The target was a four-helix bundle protein from Bacteroidota.

Target sequence: MLTELVVVERVFHYKFQVQGLKFRVMASIEKFEDIEAWKMVRELCINIYNNVLTKNHNNQYALLNQIDRSSGSVMDNIAEGFERDGNKEFIQYLSIAKASCGEVRSQLYRCFDRSLINEDVHNRLSNDCRAISSKIGAFINYLKKSELKGTI

Starting binder sequence: RKEIMKELIKEIEELIKELEEAIKEVEEMKEKVKKSGGNSDVIDYILSEVLKELKRIKKIAQKILKLLKMQVSNQ

Structure prediction before any mutation:
Amino acid sequence: MLTELVVVERVFHYKFQVQGLKFRVMASIEKFEDIEAWKMVRELCINIYNNVLTKNHNNQYALLNQIDRSSGSVMDNIAEGFERDGNKEFIQYLSIAKASCGEVRSQLYRCFDRSLINEDVHNRLSNDCRAISSKIGAFINYLKKSELKGTI
Amino acid sequence: RKEIMKELIKEIEELIKELEEAIKEVEEMKEKVKKSGGNSDVIDYILSEVLKELKRIKKIAQKILKLLKMQVSNQ
């Protein structure tokens, strides 16, 4: 006779294993520099500086300031979210970072339309924004799974 | 560091497979209870709750797997 207690015990076993894996995953990310999305944003900021901000830009300072702020905001919000306590706050900061990443991609169109960057640079940096946004989204989805804390 | 994450990926993939097997087993148990003509509402309720929790645990494991794969991915 298979008892319902055996299957209930298996649920507790798997909950314990998943909780252990969650702790090991977070232990492997010891600092915000370990987060792949942050590394990619750092490189994006370098590329924006070299391809957009240091070029001759007469009368374009408003757009340049906007993209500098938006790209920095992606980087800084990932870092700040990591330093905060709790998954809920981290998710909030990651969501802001993801939104700022969309702003950068929109501003890259404006840079292209004003001939501040060529098509190749626009496509490359826009694809970087899409990849960064995807990795931030994966992190958000992971953090939203704290509901195991509320079950026994 | 990426080597540790790759080991975790293998462990999570194995766990997901075990969860899929456990889910299948509970689904078969529910089918047997239904076929035996027994209308034990308590047994069916327990099996339904177990199944719901196993599926929830599997979904969490899949999100952990996706995060780890995105962390080791260089694309």
């Amino acid at each position: 006779m298979l008892t319902e207690l055996v299957v209930v015990e298996r649920v507790f076993h798997y909950k314990f294993q998943v909780q252990g894996l969650k702790f090991r995953v977070m232990a492997s990310i010891e600092k915000f520099e370990d987060i792949e999305a942050w590394k990619m944003v750092r490189e994006l900021c370098i590329n924006i500086y070299n391809n957009v901000l240091t070029k001759n830009h007469n009368n374009q300072y408003a757009l340049l300031n906007q993209i500098d702020r938006s790209s920095g905001s992606v980087m800084d919000n990932i870092a700040e979210g990591f330093e905060r306590d709790g998954n809920k706050e981290f998710i909030q900061y990651l969501s802001i970072a993801k939104a700022s990443c969309g702003e950068v991609r929109s501003q890259l169109y404006r840079c292209f339309d004003r001939s501040l960057i060529n098509e190749d640079v626009h496509n490359r940096l826009s694809n970087d924004c899409r990849a960064i946004s995807s990795k931030i989204g994966a992190f958000i989805n992971y953090l939203k799974k704290s509901e195991l804390k509320g079950t026994i | 560091r990426k080597e540790i994450m790759k080991e975790l990926i293998k462990e999570i993939e194995e766990l997901i497979k075990e969860l899929e097997e456990a889910i299948k087993e509970v689904e078969e148990m529910k089918e047997k209870v239904k076929k035996s003509g027994g209308n034990s509402d308590v047994i069916d309720y327990i099996l339904s709750e177990v199944l719901k929790e196993l599926k929830r645990i599997k979904k969490i494991a899949q999100k952990i797997l996706k995060l780890l794969k995105m962390q080791v991915s260089n694309q």

Every structure and every verdict on binding here was predicted, and none was measured.

The first design put serine in place of the binder's Val50, alanine in place of Ile60 and phenylalanine in place of Leu67. On the target, Val50 had touched Val7, Val8 and Val11; Ile60, Val18 and Lys145; and Leu67, Phe139 and Tyr142. The calculation strongly disfavored the combination and found no reliable placement. A polar serine may have suited the valine patch poorly.

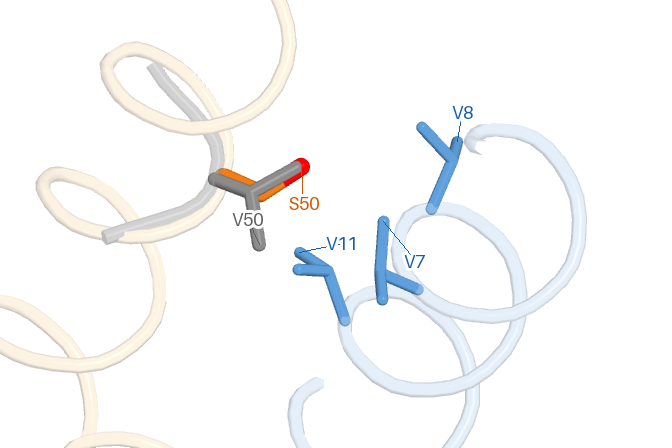
Serine (orange) in place of Val50 (gray), overlaid on the earlier pose beside target Val7, Val8 and Val11 (blue). These views use one predicted model apiece and draw its polar contacts as dashes; the text goes by what most predictions agree on, which may be fewer bonds.

Next came serine in place of Glu18 and valine in place of Leu19, both of which had rested against target Tyr14. This pair was heavily disfavored. The complex was too uncertain to read, though shortening both side chains may have left the ring exposed.

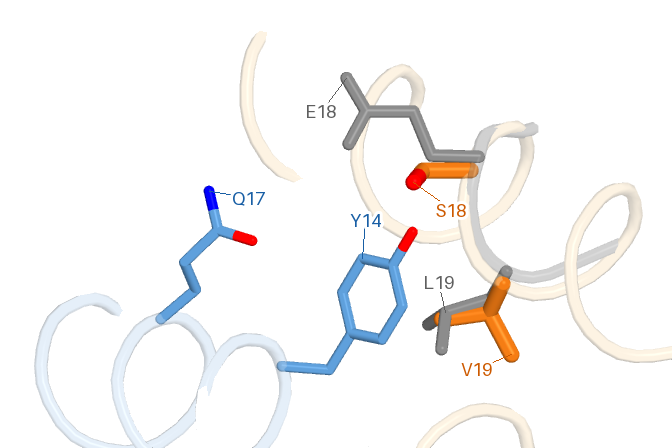
Serine in place of Glu18 and valine in place of Leu19, overlaid on the earlier pose near target Tyr14 and Gln17.

Alanine in place of Ile60 and phenylalanine in place of Leu67 were then tried with Val50 intact, again altering the contacts with target Val18, Lys145, Phe139 and Tyr142. The calculation favored this, and it became the working design. Ala60 only grazed the target, while Phe67 kept both aromatic neighbors and reached target Val25, plausibly filling that hydrophobic site better. The comparison also singled out serine as the first design's liability.

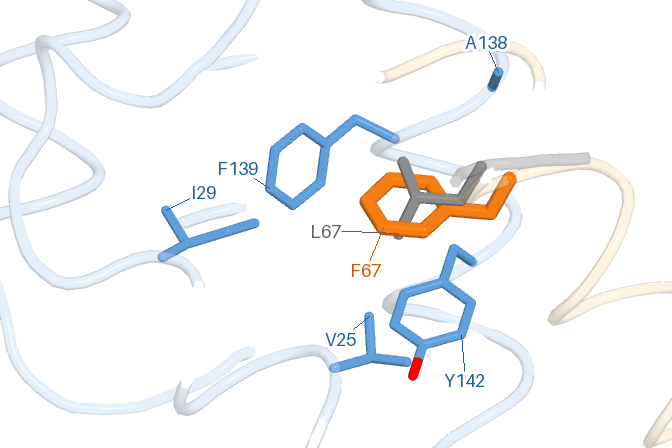
Phenylalanine in place of Leu67, with target Val25, Ile29, Phe139 and Tyr142.

The next design had aspartate in place of Ala22, which had brushed target Arg10 and Tyr14, and glycine in place of Asn74, which had no lasting contact. The calculation was indifferent, and neither was kept. Asp22 formed a salt bridge with target Arg10 and a hydrogen bond to Tyr14, without evident net benefit.

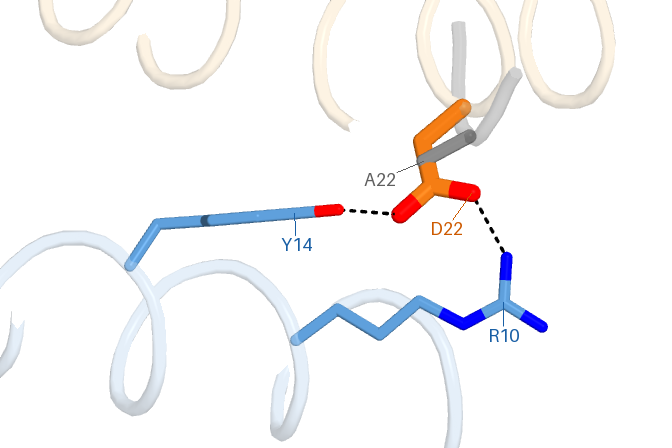
Aspartate in place of Ala22, with target Arg10 and Tyr14.

Aspartate went in place of Lys2, tyrosine in place of Val26 and isoleucine in place of Ala61. Lys2 had paired with target Glu36, and the others had grazed target Val7 and Val18, respectively. The result was neither favored nor disfavored, so the working design stood. Tyr26 hydrogen-bonded to target Arg10 and Ile61 settled against Val18, but repulsion between Asp2 and target Glu36 may have offset this.

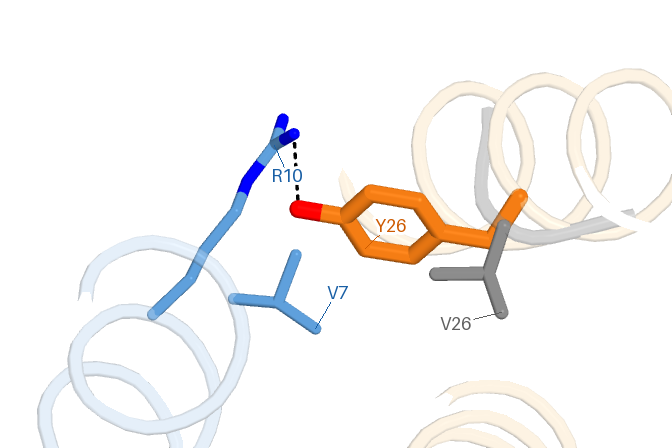
Tyrosine in place of Val26, with target Val7 and Arg10.

Isoleucine in place of Ala22, phenylalanine in place of Ala61 and arginine in place of Gln75 followed. The old residues had only skimmed the target, at Arg10 and Tyr14, at Val18, and at Ala131 and Lys135. The calculation showed no preference, and none was adopted. Phe61 spread across target Tyr14, Gln17, Val18 and Leu21, but binder Leu54 and Ile64 lost contacts, suggesting that the bulk merely redistributed the packing.

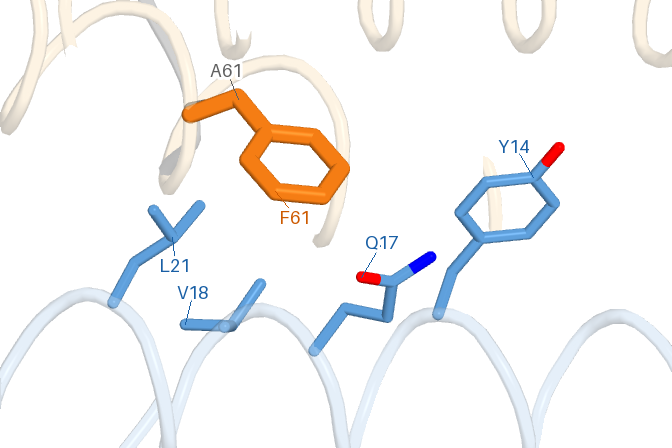
Phenylalanine in place of Ala61, with target Tyr14, Gln17, Val18 and Leu21.

Another design carried alanine in place of Lys63, which had lain against target Lys145, and aspartate in place of Met70, which had touched target Ser134, Lys135 and Ala138. It was favored and became the working design. Ala63 removed a like-charge pairing, and Asp70 made a salt bridge with target Lys135 while keeping a backbone hydrogen bond. Either change could have helped, since both suited this lysine-bearing stretch.

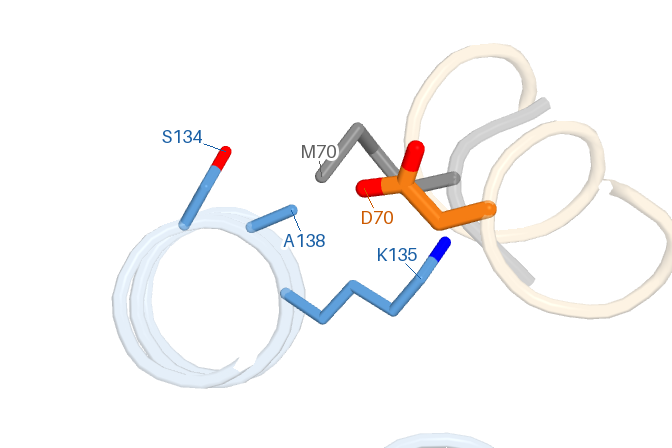
Aspartate in place of Met70, with target Ser134, Lys135 and Ala138.

Methionine in place of Leu8, a neighbor of target Arg24, came with isoleucine in place of Leu19, a neighbor of target Tyr14. The calculation strongly disfavored them. The binder adopted a different pose, with Met8 on target Glu4, Val7 and Val8, and Ile19 on Val18. These contacts did not explain the shift.

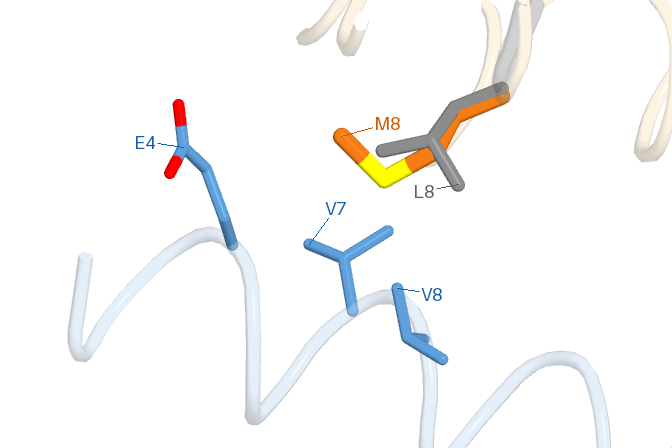
Methionine in place of Leu8, with the old binder overlaid on the new pose near target Glu4, Val7 and Val8.

Leucine was then put in place of Glu11, the salt-bridge partner of target Arg24, and proline in place of Gln71, which had hydrogen-bonded to the target backbone at Asp34 and Glu36. This was sharply disfavored, with no dependable pose. Neither replacement could make those polar bonds, and proline may also have distorted the helix.

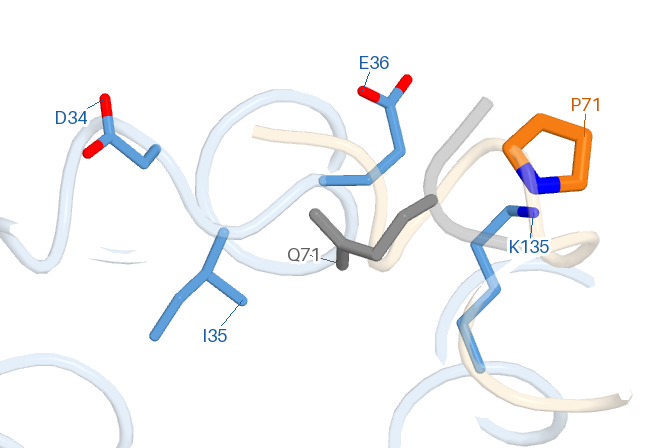
Proline in place of Gln71, overlaid on the earlier pose near target Asp34, Ile35, Glu36 and Lys135.

Serine in place of Arg1 and alanine in place of Glu25 altered residues that had formed salt bridges with target Asp34 and Arg10. The calculation rated this about level, and the working design stayed. Ser1 brushed target Ser28 and Ala25 had no regular partner, so these outlying bridges were apparently dispensable.

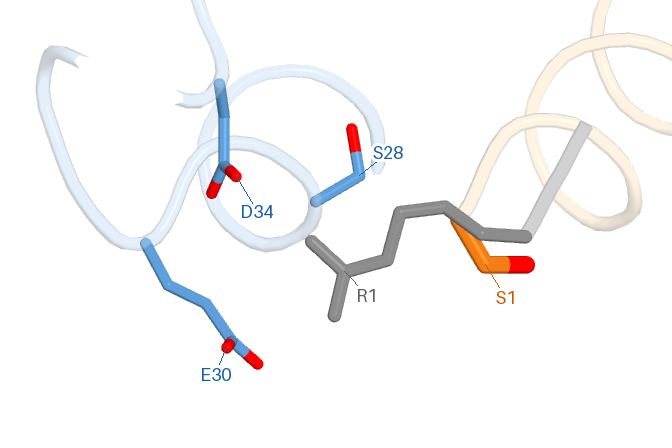
Serine in place of Arg1, with target Ser28, Glu30 and Asp34.

The following design had lysine in place of Leu8, beside target Arg24, and phenylalanine in place of Leu54, which had met target Val11 and Tyr14. The calculation disfavored it by a wide margin and could not place it with confidence. Lysine may have been repelled by the arginine, or the ring may have been too bulky.

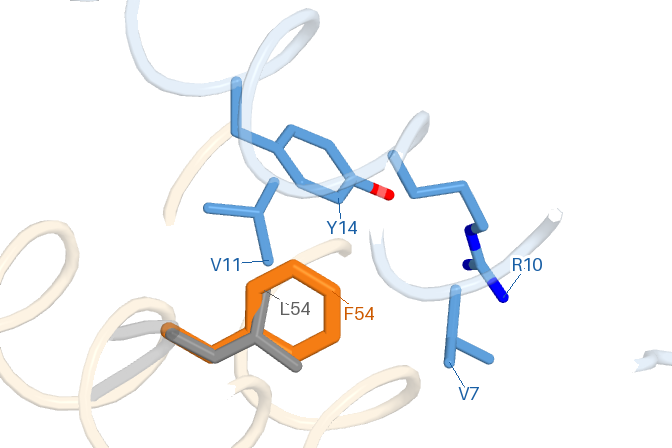
Phenylalanine in place of Leu54, overlaid on the earlier pose near target Val7, Arg10, Val11 and Tyr14.

Isoleucine in place of Leu19 was combined with tyrosine in place of Arg56 and arginine in place of Phe67. On the target, Leu19 had touched Tyr14; Arg56 had lain near Lys15 and bonded to the Lys149 backbone; and Phe67 had sat among Val25, Ile29, Phe139 and Tyr142. The set was strongly disfavored, and no trustworthy complex emerged. A charge in the hydrophobic site was a likely cause, though Ile19 had now appeared in two disfavored designs.

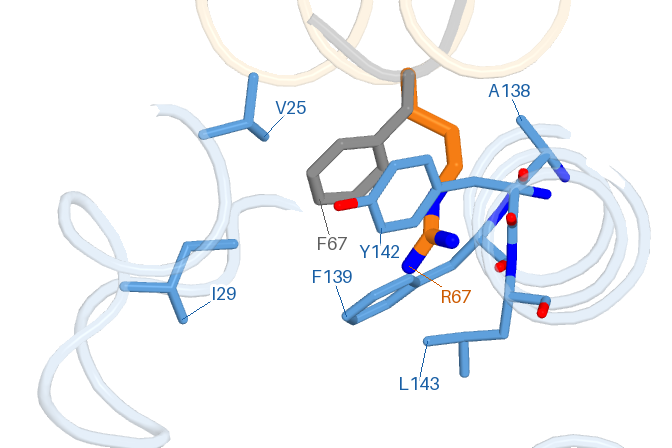
Arginine in place of Phe67, overlaid on the earlier pose near target Val25, Ile29, Phe139 and Tyr142.

Methionine in place of Leu8, by target Arg24, was next paired with alanine in place of Val50, on target Val7, Val8 and Val11. The calculation saw little difference, and neither was retained. Met8 lay against target Arg24 and Val25, while Ala50 kept faint contact and binder Leu47 reached target Val7. Methionine's tolerance here cast suspicion on Ile19 for the earlier change of pose.

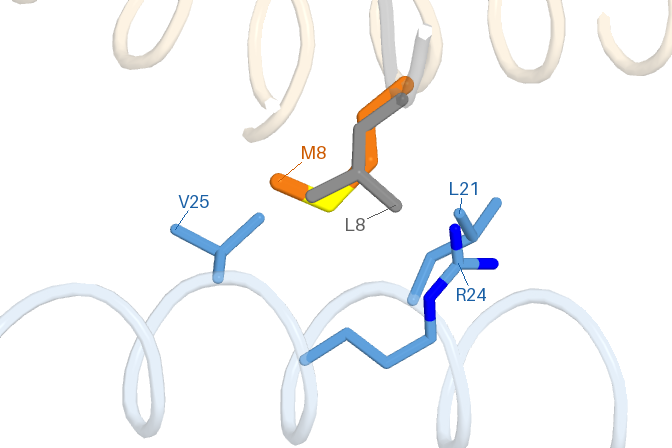
Methionine in place of Leu8, with target Leu21, Arg24 and Val25.

Then came valine in place of Leu19, aspartate in place of Ala22 and methionine in place of Ile64. On the target, Leu19 had touched Tyr14, Ala22 had grazed Arg10 and Tyr14, and Ile64 had met Lys22, Tyr142 and Ser146. Favored by the calculation, this became the working design. Val19 stayed on target Tyr14, Asp22 bonded to Arg10 and Tyr14, and the flexible Met64 reached target Val18 and Leu21 as well as Lys22 and Tyr142. That reach may have helped, although no change was isolated. Valine's acceptance suggested that Ser18, or the pairing, had undermined the second design.

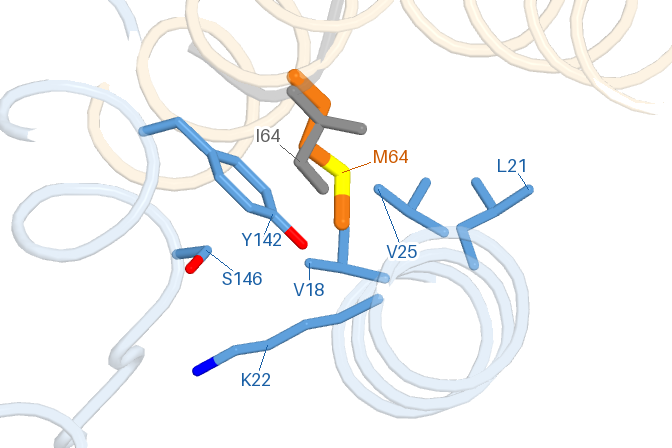
Methionine in place of Ile64, with target Val18, Leu21, Lys22 and Tyr142.

Threonine in place of Ile12, which had touched target Leu21, accompanied serine in place of Val50, which had touched target Val7 and Val8. The calculation disfavored this design. Both new residues made only glancing contact, probably because small polar side chains covered these hydrophobic spots poorly.

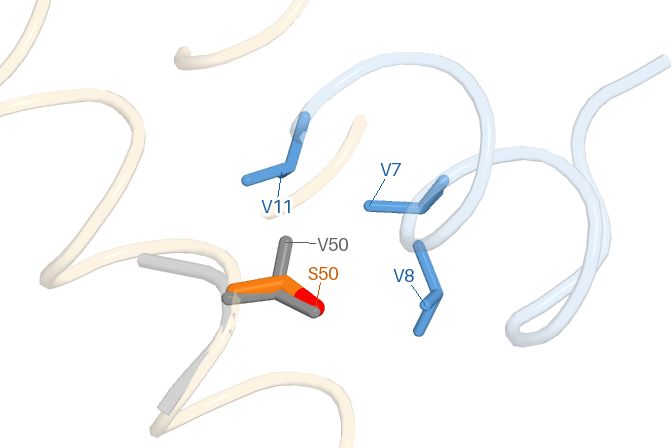
Serine in place of Val50, with target Val7, Val8 and Val11.

Methionine in place of Leu8, against target Arg24 and Val25, was tried with phenylalanine in place of Leu54, against target Val11 and Tyr14. The pair was heavily disfavored and left the pose unresolved. Since methionine had been tolerated before, crowding by Phe54 was the likelier cause.

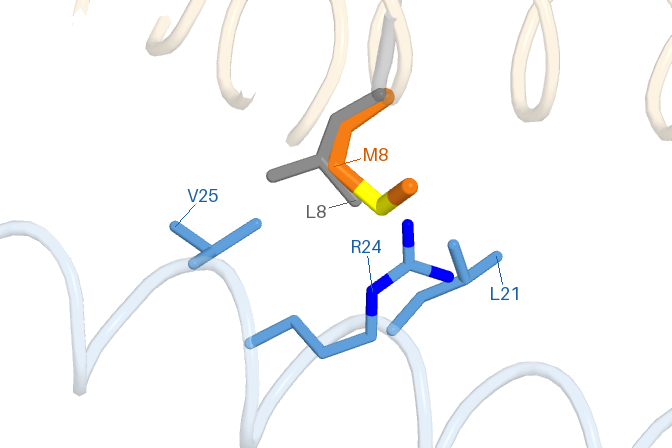
Methionine in place of Leu8, overlaid on the earlier pose near target Leu21, Arg24 and Val25.

Serine in place of Arg1 and alanine in place of Lys17, neither then in regular contact, joined serine in place of Val50, on target Val7 and Val8. The calculation strongly disfavored the result. Ser50 again only skimmed the valines, and binder Glu18 and Arg56 lost hydrogen bonds. Because alanine had been tolerated at position 50, serine's polarity seemed more at fault than its size, though the contacts did not explain so large a drop.

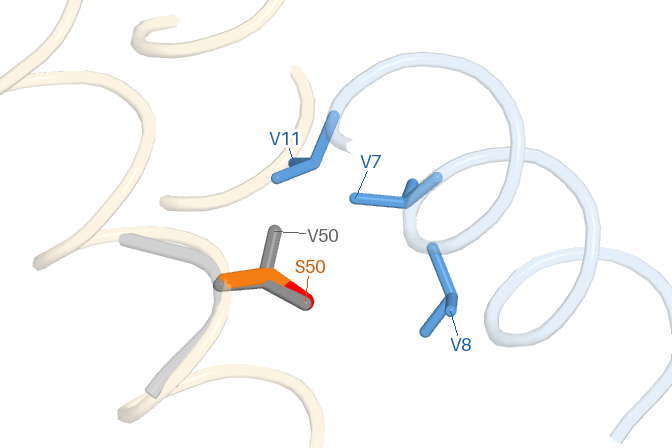
Serine in place of Val50, beside target Val7, Val8 and Val11.

Leucine went in place of Lys30, which had no consistent target contact, and lysine in place of Ile43, which had rested on target Glu4. This was sharply disfavored, with no credible placement. Lysine might have been expected to suit the glutamate, and the contacts offered no explanation.

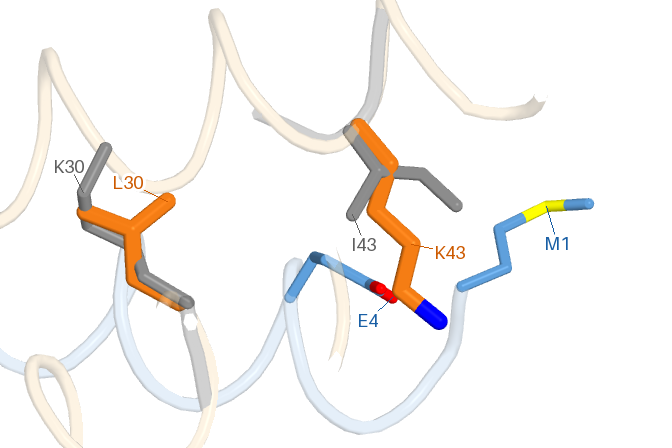
Lysine in place of Ile43 and leucine in place of Lys30, overlaid on the earlier pose near target Met1 and Glu4.

The best design overall carried Val19, Asp22, Ala60, Ala63, Met64, Phe67 and Asp70. The calculation strongly favored it over the start and modelled its interface with confidence.

Final binder sequence: RKEIMKELIKEIEELIKEVEEDIKEVEEMKEKVKKSGGNSDVIDYILSEVLKELKRIKKAAQAMLKFLKDQVSNQ

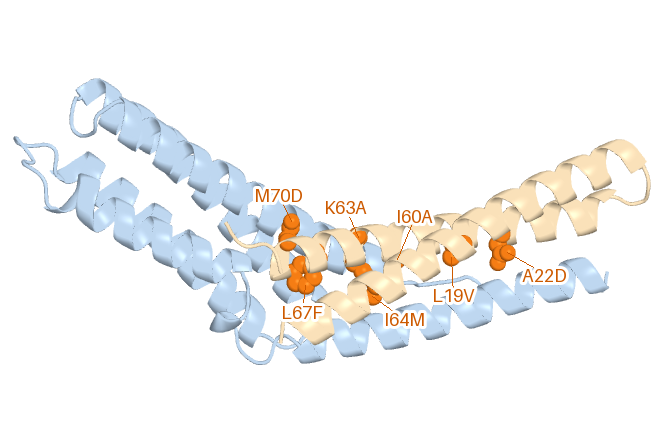
The final complex, with the target pale blue, the binder pale orange and the changed side chains as orange spheres.

The predictions favored a binder whose two helices covered the target's hydrophobic face. That meant nonpolar residues at binder positions 8 and 12 near target Val25 and Leu21, valine or alanine at 50 on the valine patch, and Leu54 and Ile57 over target Val11 and Tyr14. Binder Leu15, Glu18 and Val19 also lined that tyrosine. Further along, the favored designs brought Met64 and Phe67 against target Tyr142 and its hydrophobic neighbors, with alanines at 60 and 63.

Around this core, the preferred design set acidic residues at binder positions 11, 22 and 70 opposite target Arg24, Arg10 and Lys135, and kept Gln71 for backbone hydrogen bonds. The clearest thing to avoid was serine at 50. Phenylalanine at 54, isoleucine at 19, positive charge at 8, 43 or 67, and proline at 71 appeared only in disfavored designs, though always alongside other changes.